The target was a PemK/MazF family toxin from a Chloroflexota type II toxin-antitoxin system: MVTRNPRLTRGDVWWAELDPPVGRRPVILVSRQSGYRQRDLMLVVPTTRTFRRGAGQIVLGAEEGLRETCFANSETIATLAQSRLLNRAGALSAEKIAALDEALRYALDLD

The starting design was a 79-residue minibinder: MSKNETKEEIIERLYKELLEKLKEEYSGEPIDEIAEFLEENYAQFELIVTILRDDDASESVFDQAIEYQVEKAKKKINS

Predicted structure:
Amino acid sequence: MVTRNPRLTRGDVWWAELDPPVGRRPVILVSRQSGYRQRDLMLVVPTTRTFRRGAGQIVLGAEEGLRETCFANSETIATLAQSRLLNRAGALSAEKIAALDEALRYALDLD
Amino acid sequence: MSKNETKEEIIERLYKELLEKLKEEYSGEPIDEIAEFLEENYAQFELIVTILRDDDASESVFDQAIEYQVEKAKKKINS
């Protein structure tokens, strides 16, 4: 059974297998921590290869275990089945998690 | 091609294209199975289209994404 992974932590960066032609891409785990044990579907922020202007861009790279720079747009929050996760690349620093959280709050008009 | 479309407009247009292709494939049958497939796969479809738009993908790459979903649906429905 692979619908849950007890090693999933909010703020981790995982490689995910998305349908072609996208294929394998890093995603940031952003669900509430308790949700990973309760639900198969999780919330992620996907990454793209191209920098796009706008609030909430987080740059990922070697610090997250990635060979190439990619960008996470906090305005793009998606659901993804846990079965799509391949392997952990790394985790965001506390500073990047704080920046991501601030960008998510802004994008969703919270507080 | 779709430079002036919002992300939401692109997703809606491509979803309609996917639906029409599936309807053509089955000539109106199996309708319930098509609807079920679309409901189960909408979230990843939306994510795929969003990533491709943010990557500035060409129209031929969007066509590949649609064709993959058609083939995926055919495998599920015909099984």

The site included a target loop running from L18 to V22, a hydrophobic patch around P46 and A78, and the basic residues R25, R49, R52 and R84. The binder met it with helices 2 and 3 and the loop between them. All structures and outcomes described here were computed by a model, and none was measured in an experiment. Mutations always refer to the binder.

## Candidate 1: I48V

I48, in helix 2, rested against target L18, D19 and V22. The mutant outperformed the starting design in silico and became the current lead. Valine kept D19 and V22 but lost L18, and binder Q44 lost its hydrogen bond to target R84. These contacts did not explain the gain.

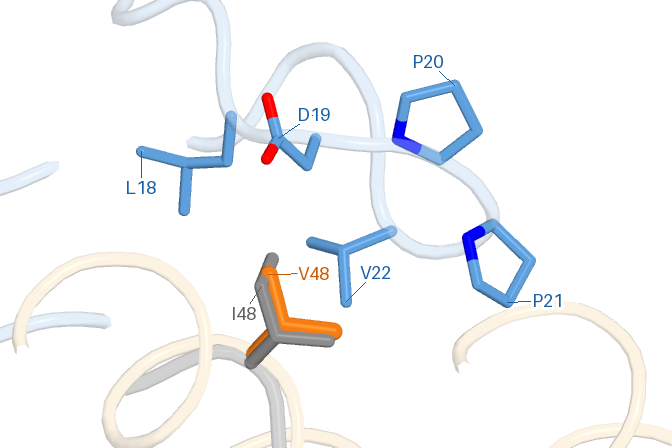
I48V beside target L18 to V22, with the old side chain gray, the new one orange and target residues blue. Only one of the repeated predictions is pictured each time, with dashes for its possible hydrogen bonds; the description keeps to bonds found in a majority of the models.

## Candidate 2: D55E+Q64F

D55 formed salt bridges with target R25 and R49, while Q64 touched target P21. The candidate ranked level with the current lead and was not kept. E55 retained the R25 bridge and a hydrogen bond to the R49 backbone, perhaps enough to preserve its role. F64 added contact with target P20.

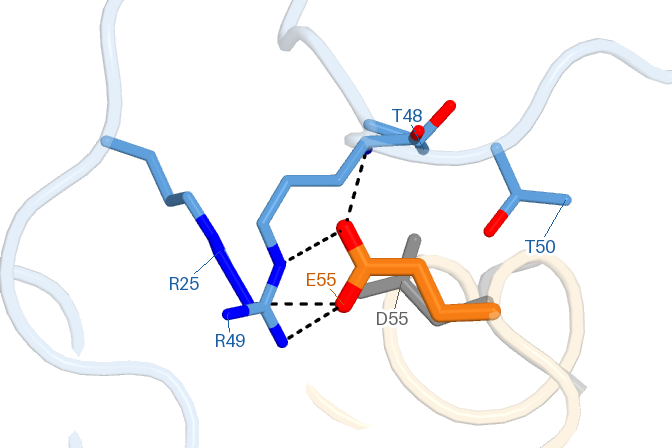
D55E near target R25, T48, R49 and T50.

## Candidate 3: A43V+Q44E+D55Y

A43 grazed target T79, Q44 hydrogen-bonded to the target's D19 backbone, and D55 paired with target R25 and R49. This combination underperformed severely in silico, yielding no reliable binding mode. Losing the acid at 55 was a plausible cause, though not an isolated one.

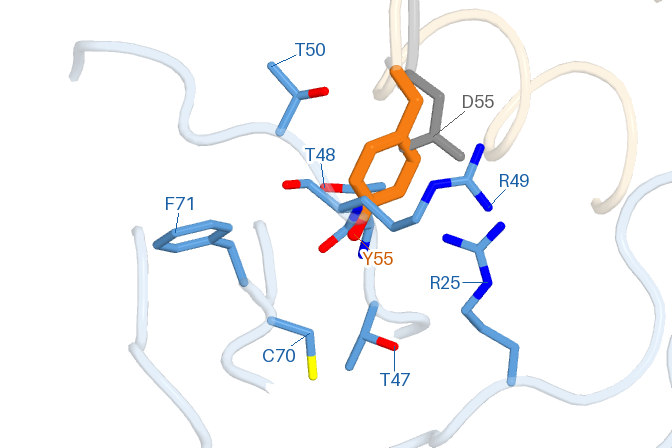
D55Y overlaid on the current lead's pose, near target R25 and R49.

## Candidate 4: V48Y+I51D+R53Y

On the target, V48 touched D19 and V22, I51 touched V22 and P46, and R53 lay near the similarly charged R52. The candidate fell far behind the current lead, and the model could not place it with confidence. Crowding at 48 or a charge facing nonpolar surface at 51 may have been responsible.

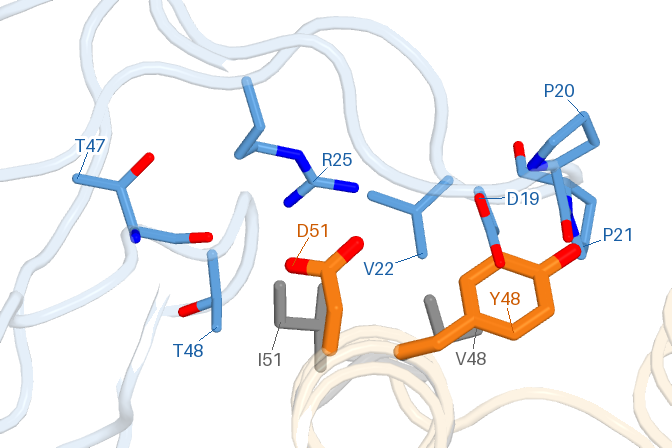
I51D and V48Y superimposed on the current lead's pose, beside target D19 to V22 and R25.

## Candidate 5: E46R

E46, in helix 2, had no stable contact with the target. Reversing its charge made no appreciable difference, so the current lead stayed. Arginine found no steady partner either, suggesting that this position lay outside the interface.

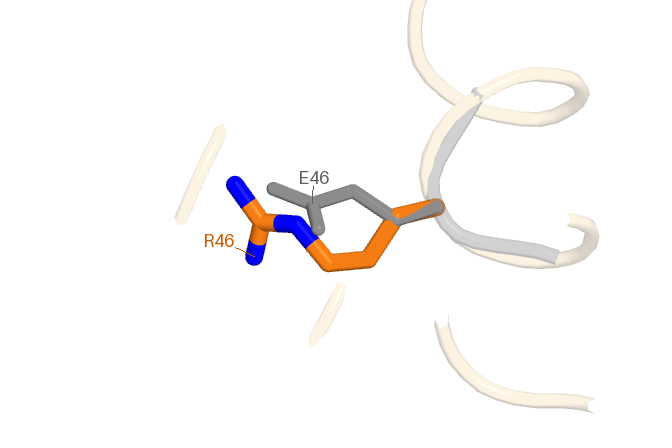
E46R, with no target residue close enough to draw.

## Candidate 6: L52V+D55N+K72D

L52 lay against target P21 and V22, D55 bridged target R25 and R49, and K72 bridged target D19. In silico, the trio underperformed by a wide margin. No dependable complex emerged, possibly because neutralizing 55 and reversing 72 removed charge pairing at both ends of the site.

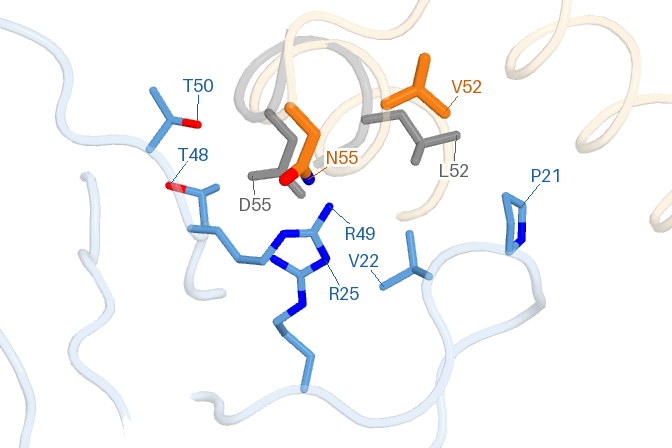
D55N and L52V placed on the current lead's pose, near target P21, V22, R25 and R49.

## Candidate 7: L47I

L47 sat on target L18, P46 and A78. The mutant roughly matched the current lead and was set aside. Isoleucine held those contacts and reached target L80, so the patch appeared to accept either aliphatic shape.

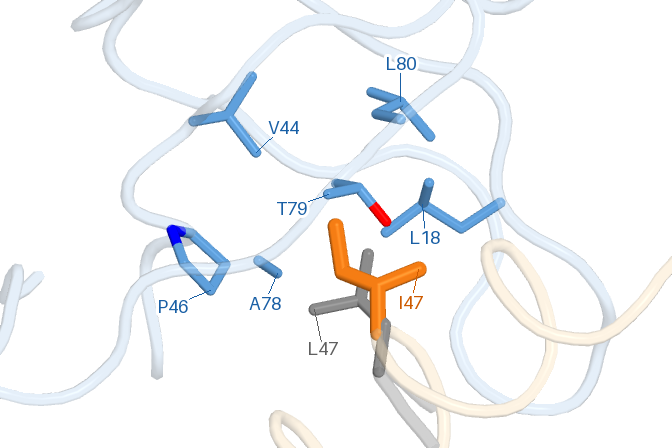
L47I among target L18, P46, A78 and L80.

## Candidate 8: V61T

V61, in helix 3, touched target P21. The ranking hardly moved, and valine stayed. Threonine made the same contact, probably because it has nearly the same size and branching.

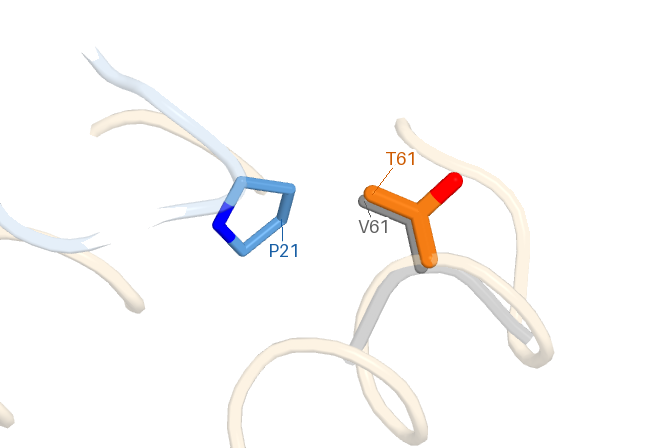
V61T next to target P21.

## Candidate 9: D55A+Y68W

D55 engaged target R25 and R49, and Y68 covered target D19 and P20. The pair greatly underperformed in silico, leaving the binder's placement uncertain. Alanine cannot form salt bridges, which again pointed to position 55, although the larger ring at 68 could also have contributed.

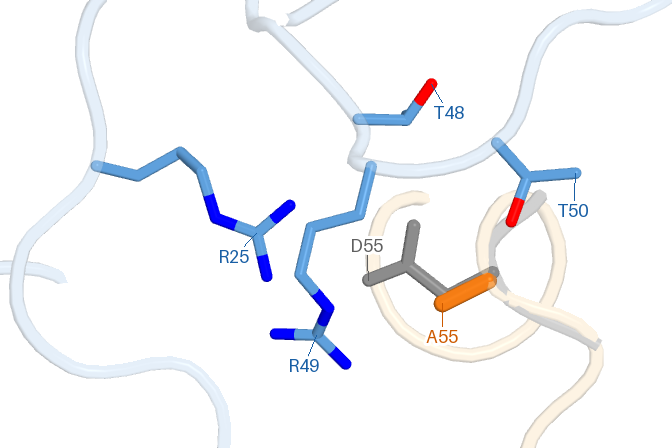
D55A overlaid on the current lead's pose, near target R25 and R49.

## Candidate 10: Q44E+D54R

Q44 contacted target D19 and R84, while D54 lay against target T48 and R52. A steep drop followed, with no trustworthy predicted complex. Arginine at 54 may have been repelled by this basic region, but its effect could not be separated from that of Q44E.

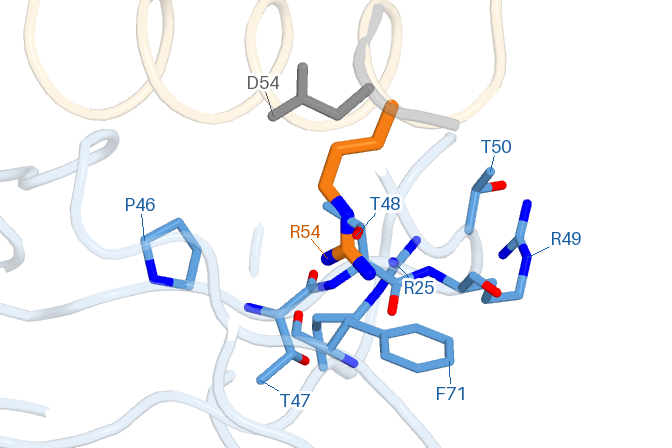
D54R superimposed on the current lead's pose, near target R25, T48 and R49.

## Candidate 11: L52Y

L52 made nonpolar contact with target P21 and V22. This single mutation underperformed heavily in silico. Tyrosine hydrogen-bonded to target R25 instead, and the binder shifted, losing Q44's bond to the target's D19 backbone and L47's contact with target L18. The ring was probably too large for leucine's place.

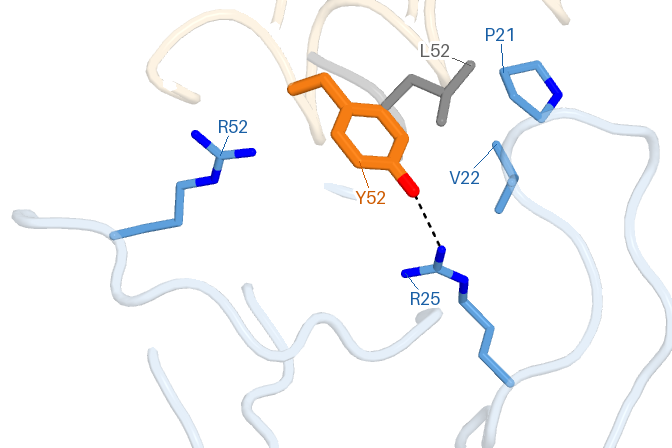
L52Y with target P21, V22, R25 and R52.

## Candidate 12: A65R

A65, in helix 3, sat against target P21. The mutant ranked far below the current lead. Arginine gained a salt bridge to target D19 and a hydrogen bond to the P20 backbone, while binder Q69 lost its bond to D19. The contacts did not readily explain so large a drop, though this spot may favor a small residue.

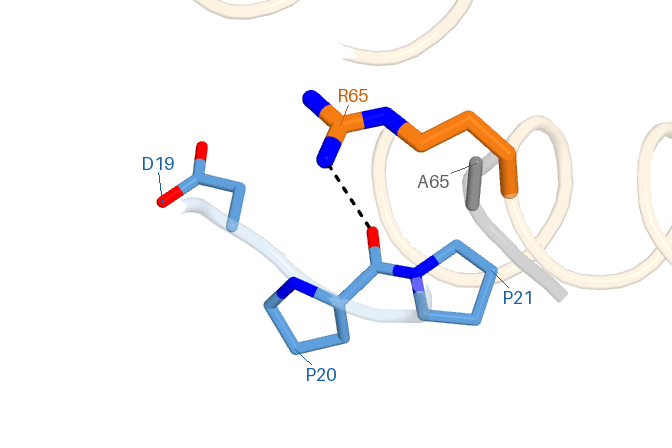
A65R beside target D19, P20 and P21.

## Candidate 13: I11V+I31E+I51T

I11 and I31 had no lasting target contacts, whereas I51 touched target V22 and P46. The result was about even, and the current lead was retained. T51 kept only V22, suggesting that its contact with P46 was dispensable.

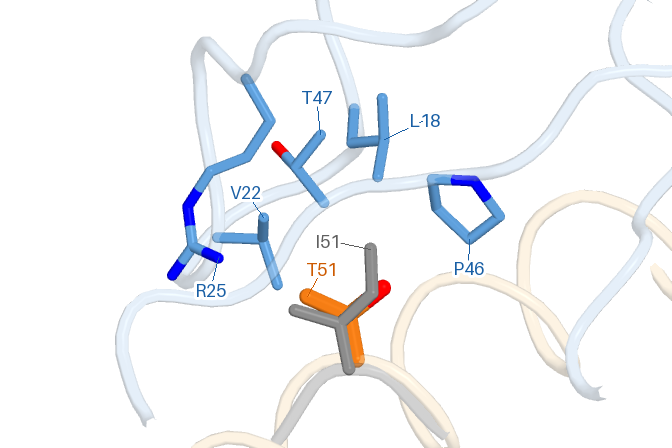
I51T near target V22, R25 and P46.

## Candidate 14: L52I

L52 leaned on target P21 and V22. Its isomer performed about as well and was not adopted. Isoleucine preserved both contacts, consistent with a preference for a medium-sized aliphatic side chain.

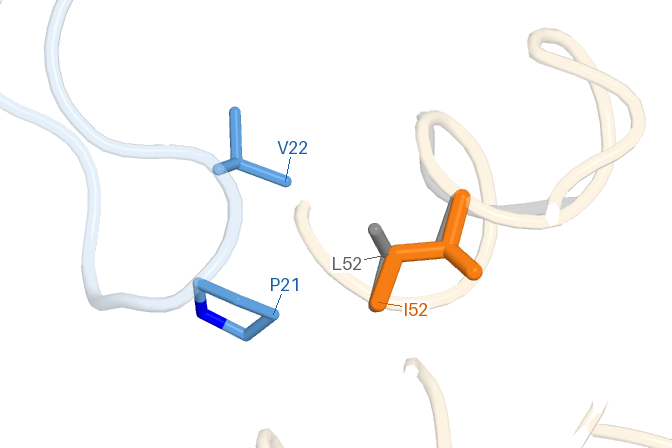
L52I against target P21 and V22.

## Candidate 15: L47I+I51T

L47 contacted target L18, P46 and A78, and I51 contacted target V22 and P46. Together the mutations outperformed the current lead in silico, and both were carried forward alongside I48V. I47 kept its partners, while T51 released P46. Binder K7 and D54 gained hydrogen bonds to the target's I77 backbone and T76, respectively. Neither mutation had brought a gain in its earlier candidate, so the pair may have subtly reseated helix 2.

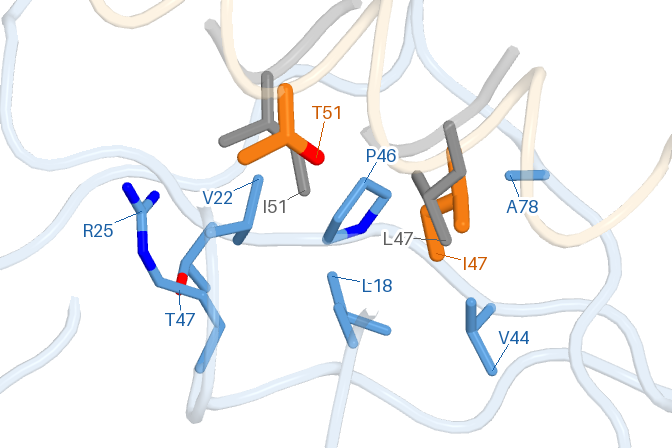
L47I and I51T facing target L18, V22, P46 and A78.

## Candidate 16: Q44D+T50L+R53A

Q44 contacted target D19 and R84, T50 just brushed target T76, and R53 sat near target R52. This candidate outperformed in silico and took over as the current lead. D44 formed a salt bridge with R84 despite lying near the acidic D19, L50 settled against T76, and the A53 backbone hydrogen-bonded to R52. Charge pairing, fuller packing and relief of arginine repulsion could each have helped.

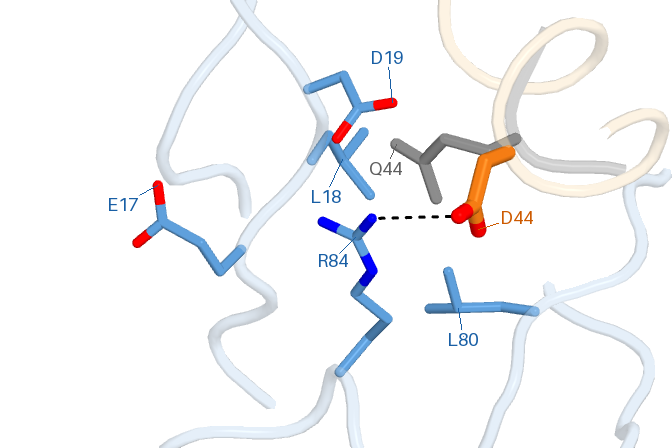
Q44D near target L18, D19 and R84.

## Candidate 17: V61T+D63Q+E67D

Of these helix 3 residues, only V61 steadily touched the target, at P21. The candidate was on a par with the current lead and was dropped. T61 kept that contact and the other two remained unengaged, which likely explained the tie.

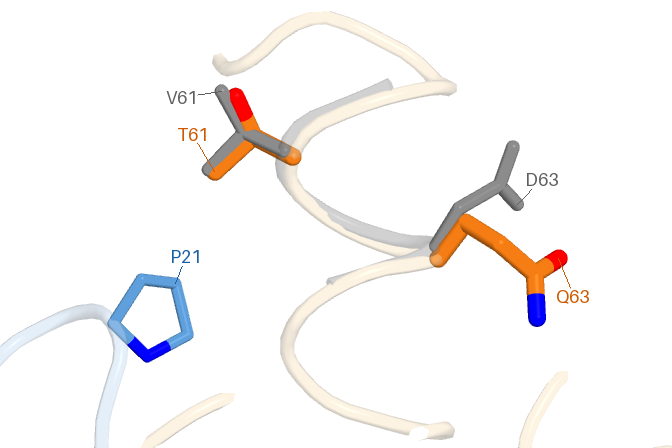
V61T and D63Q with target P21.

## Candidate 18: L19K+D32P+D56G

Binder L19 and D32 had no steady target partners, while loop residue D56 formed a salt bridge with target R52. Performance was essentially unchanged, and the current lead stood. Glycine gave up the bridge, suggesting that this pairing contributed little.

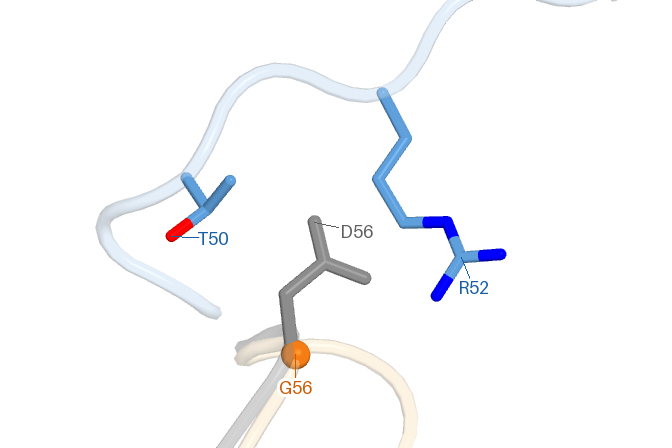
D56G near target T50 and R52.

## Final design and interface preferences

The best design was candidate 16, which carried Q44D+L47I+I48V+T50L+I51T+R53A: MSKNETKEEIIERLYKELLEKLKEEYSGEPIDEIAEFLEENYADFEIVVLTLADDDASESVFDQAIEYQVEKAKKKINS

It far outperformed the starting design in silico, and its interface was predicted with confidence.

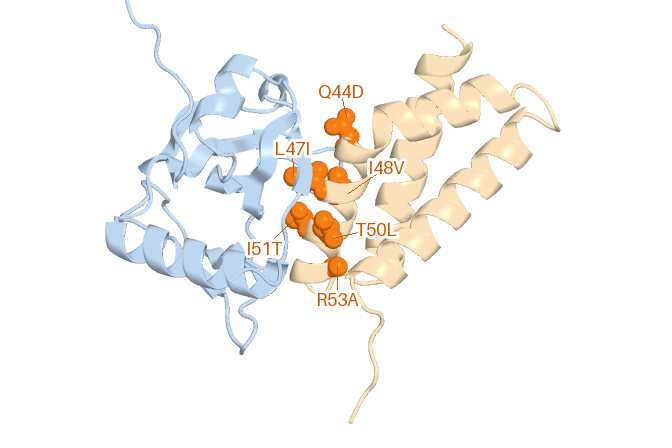
The final complex, with the target pale blue, the binder pale orange and side chains that differ from the start as orange spheres.

The predictions favored a compact, mostly aliphatic face on helix 2. Binder I47 covered target L18, P46, A78 and L80, and L50 covered target T76. Binder V48, T51 and L52 gathered around target V22. Valine was preferred to isoleucine at 48, threonine at 51 helped when paired with I47, and 52 accepted leucine or isoleucine. On helix 3, the small A65 and aromatic Y68 lay along the target's D19 to P21 stretch, with binder Q69 and K72 supplying polar partners for D19.

Around this core, the predictions favored acids facing the target's arginines: binder D44 with R84, D54 with R52 and D55 with R25, along with a neutral residue at 53. They disfavored tyrosine at 52 and arginine at 65, even though both made new polar contacts. Every candidate lacking an acid at 54 or 55 also fared far worse, as did the one with tyrosine at 48 and aspartate at 51, although those mutations were only tested in combinations.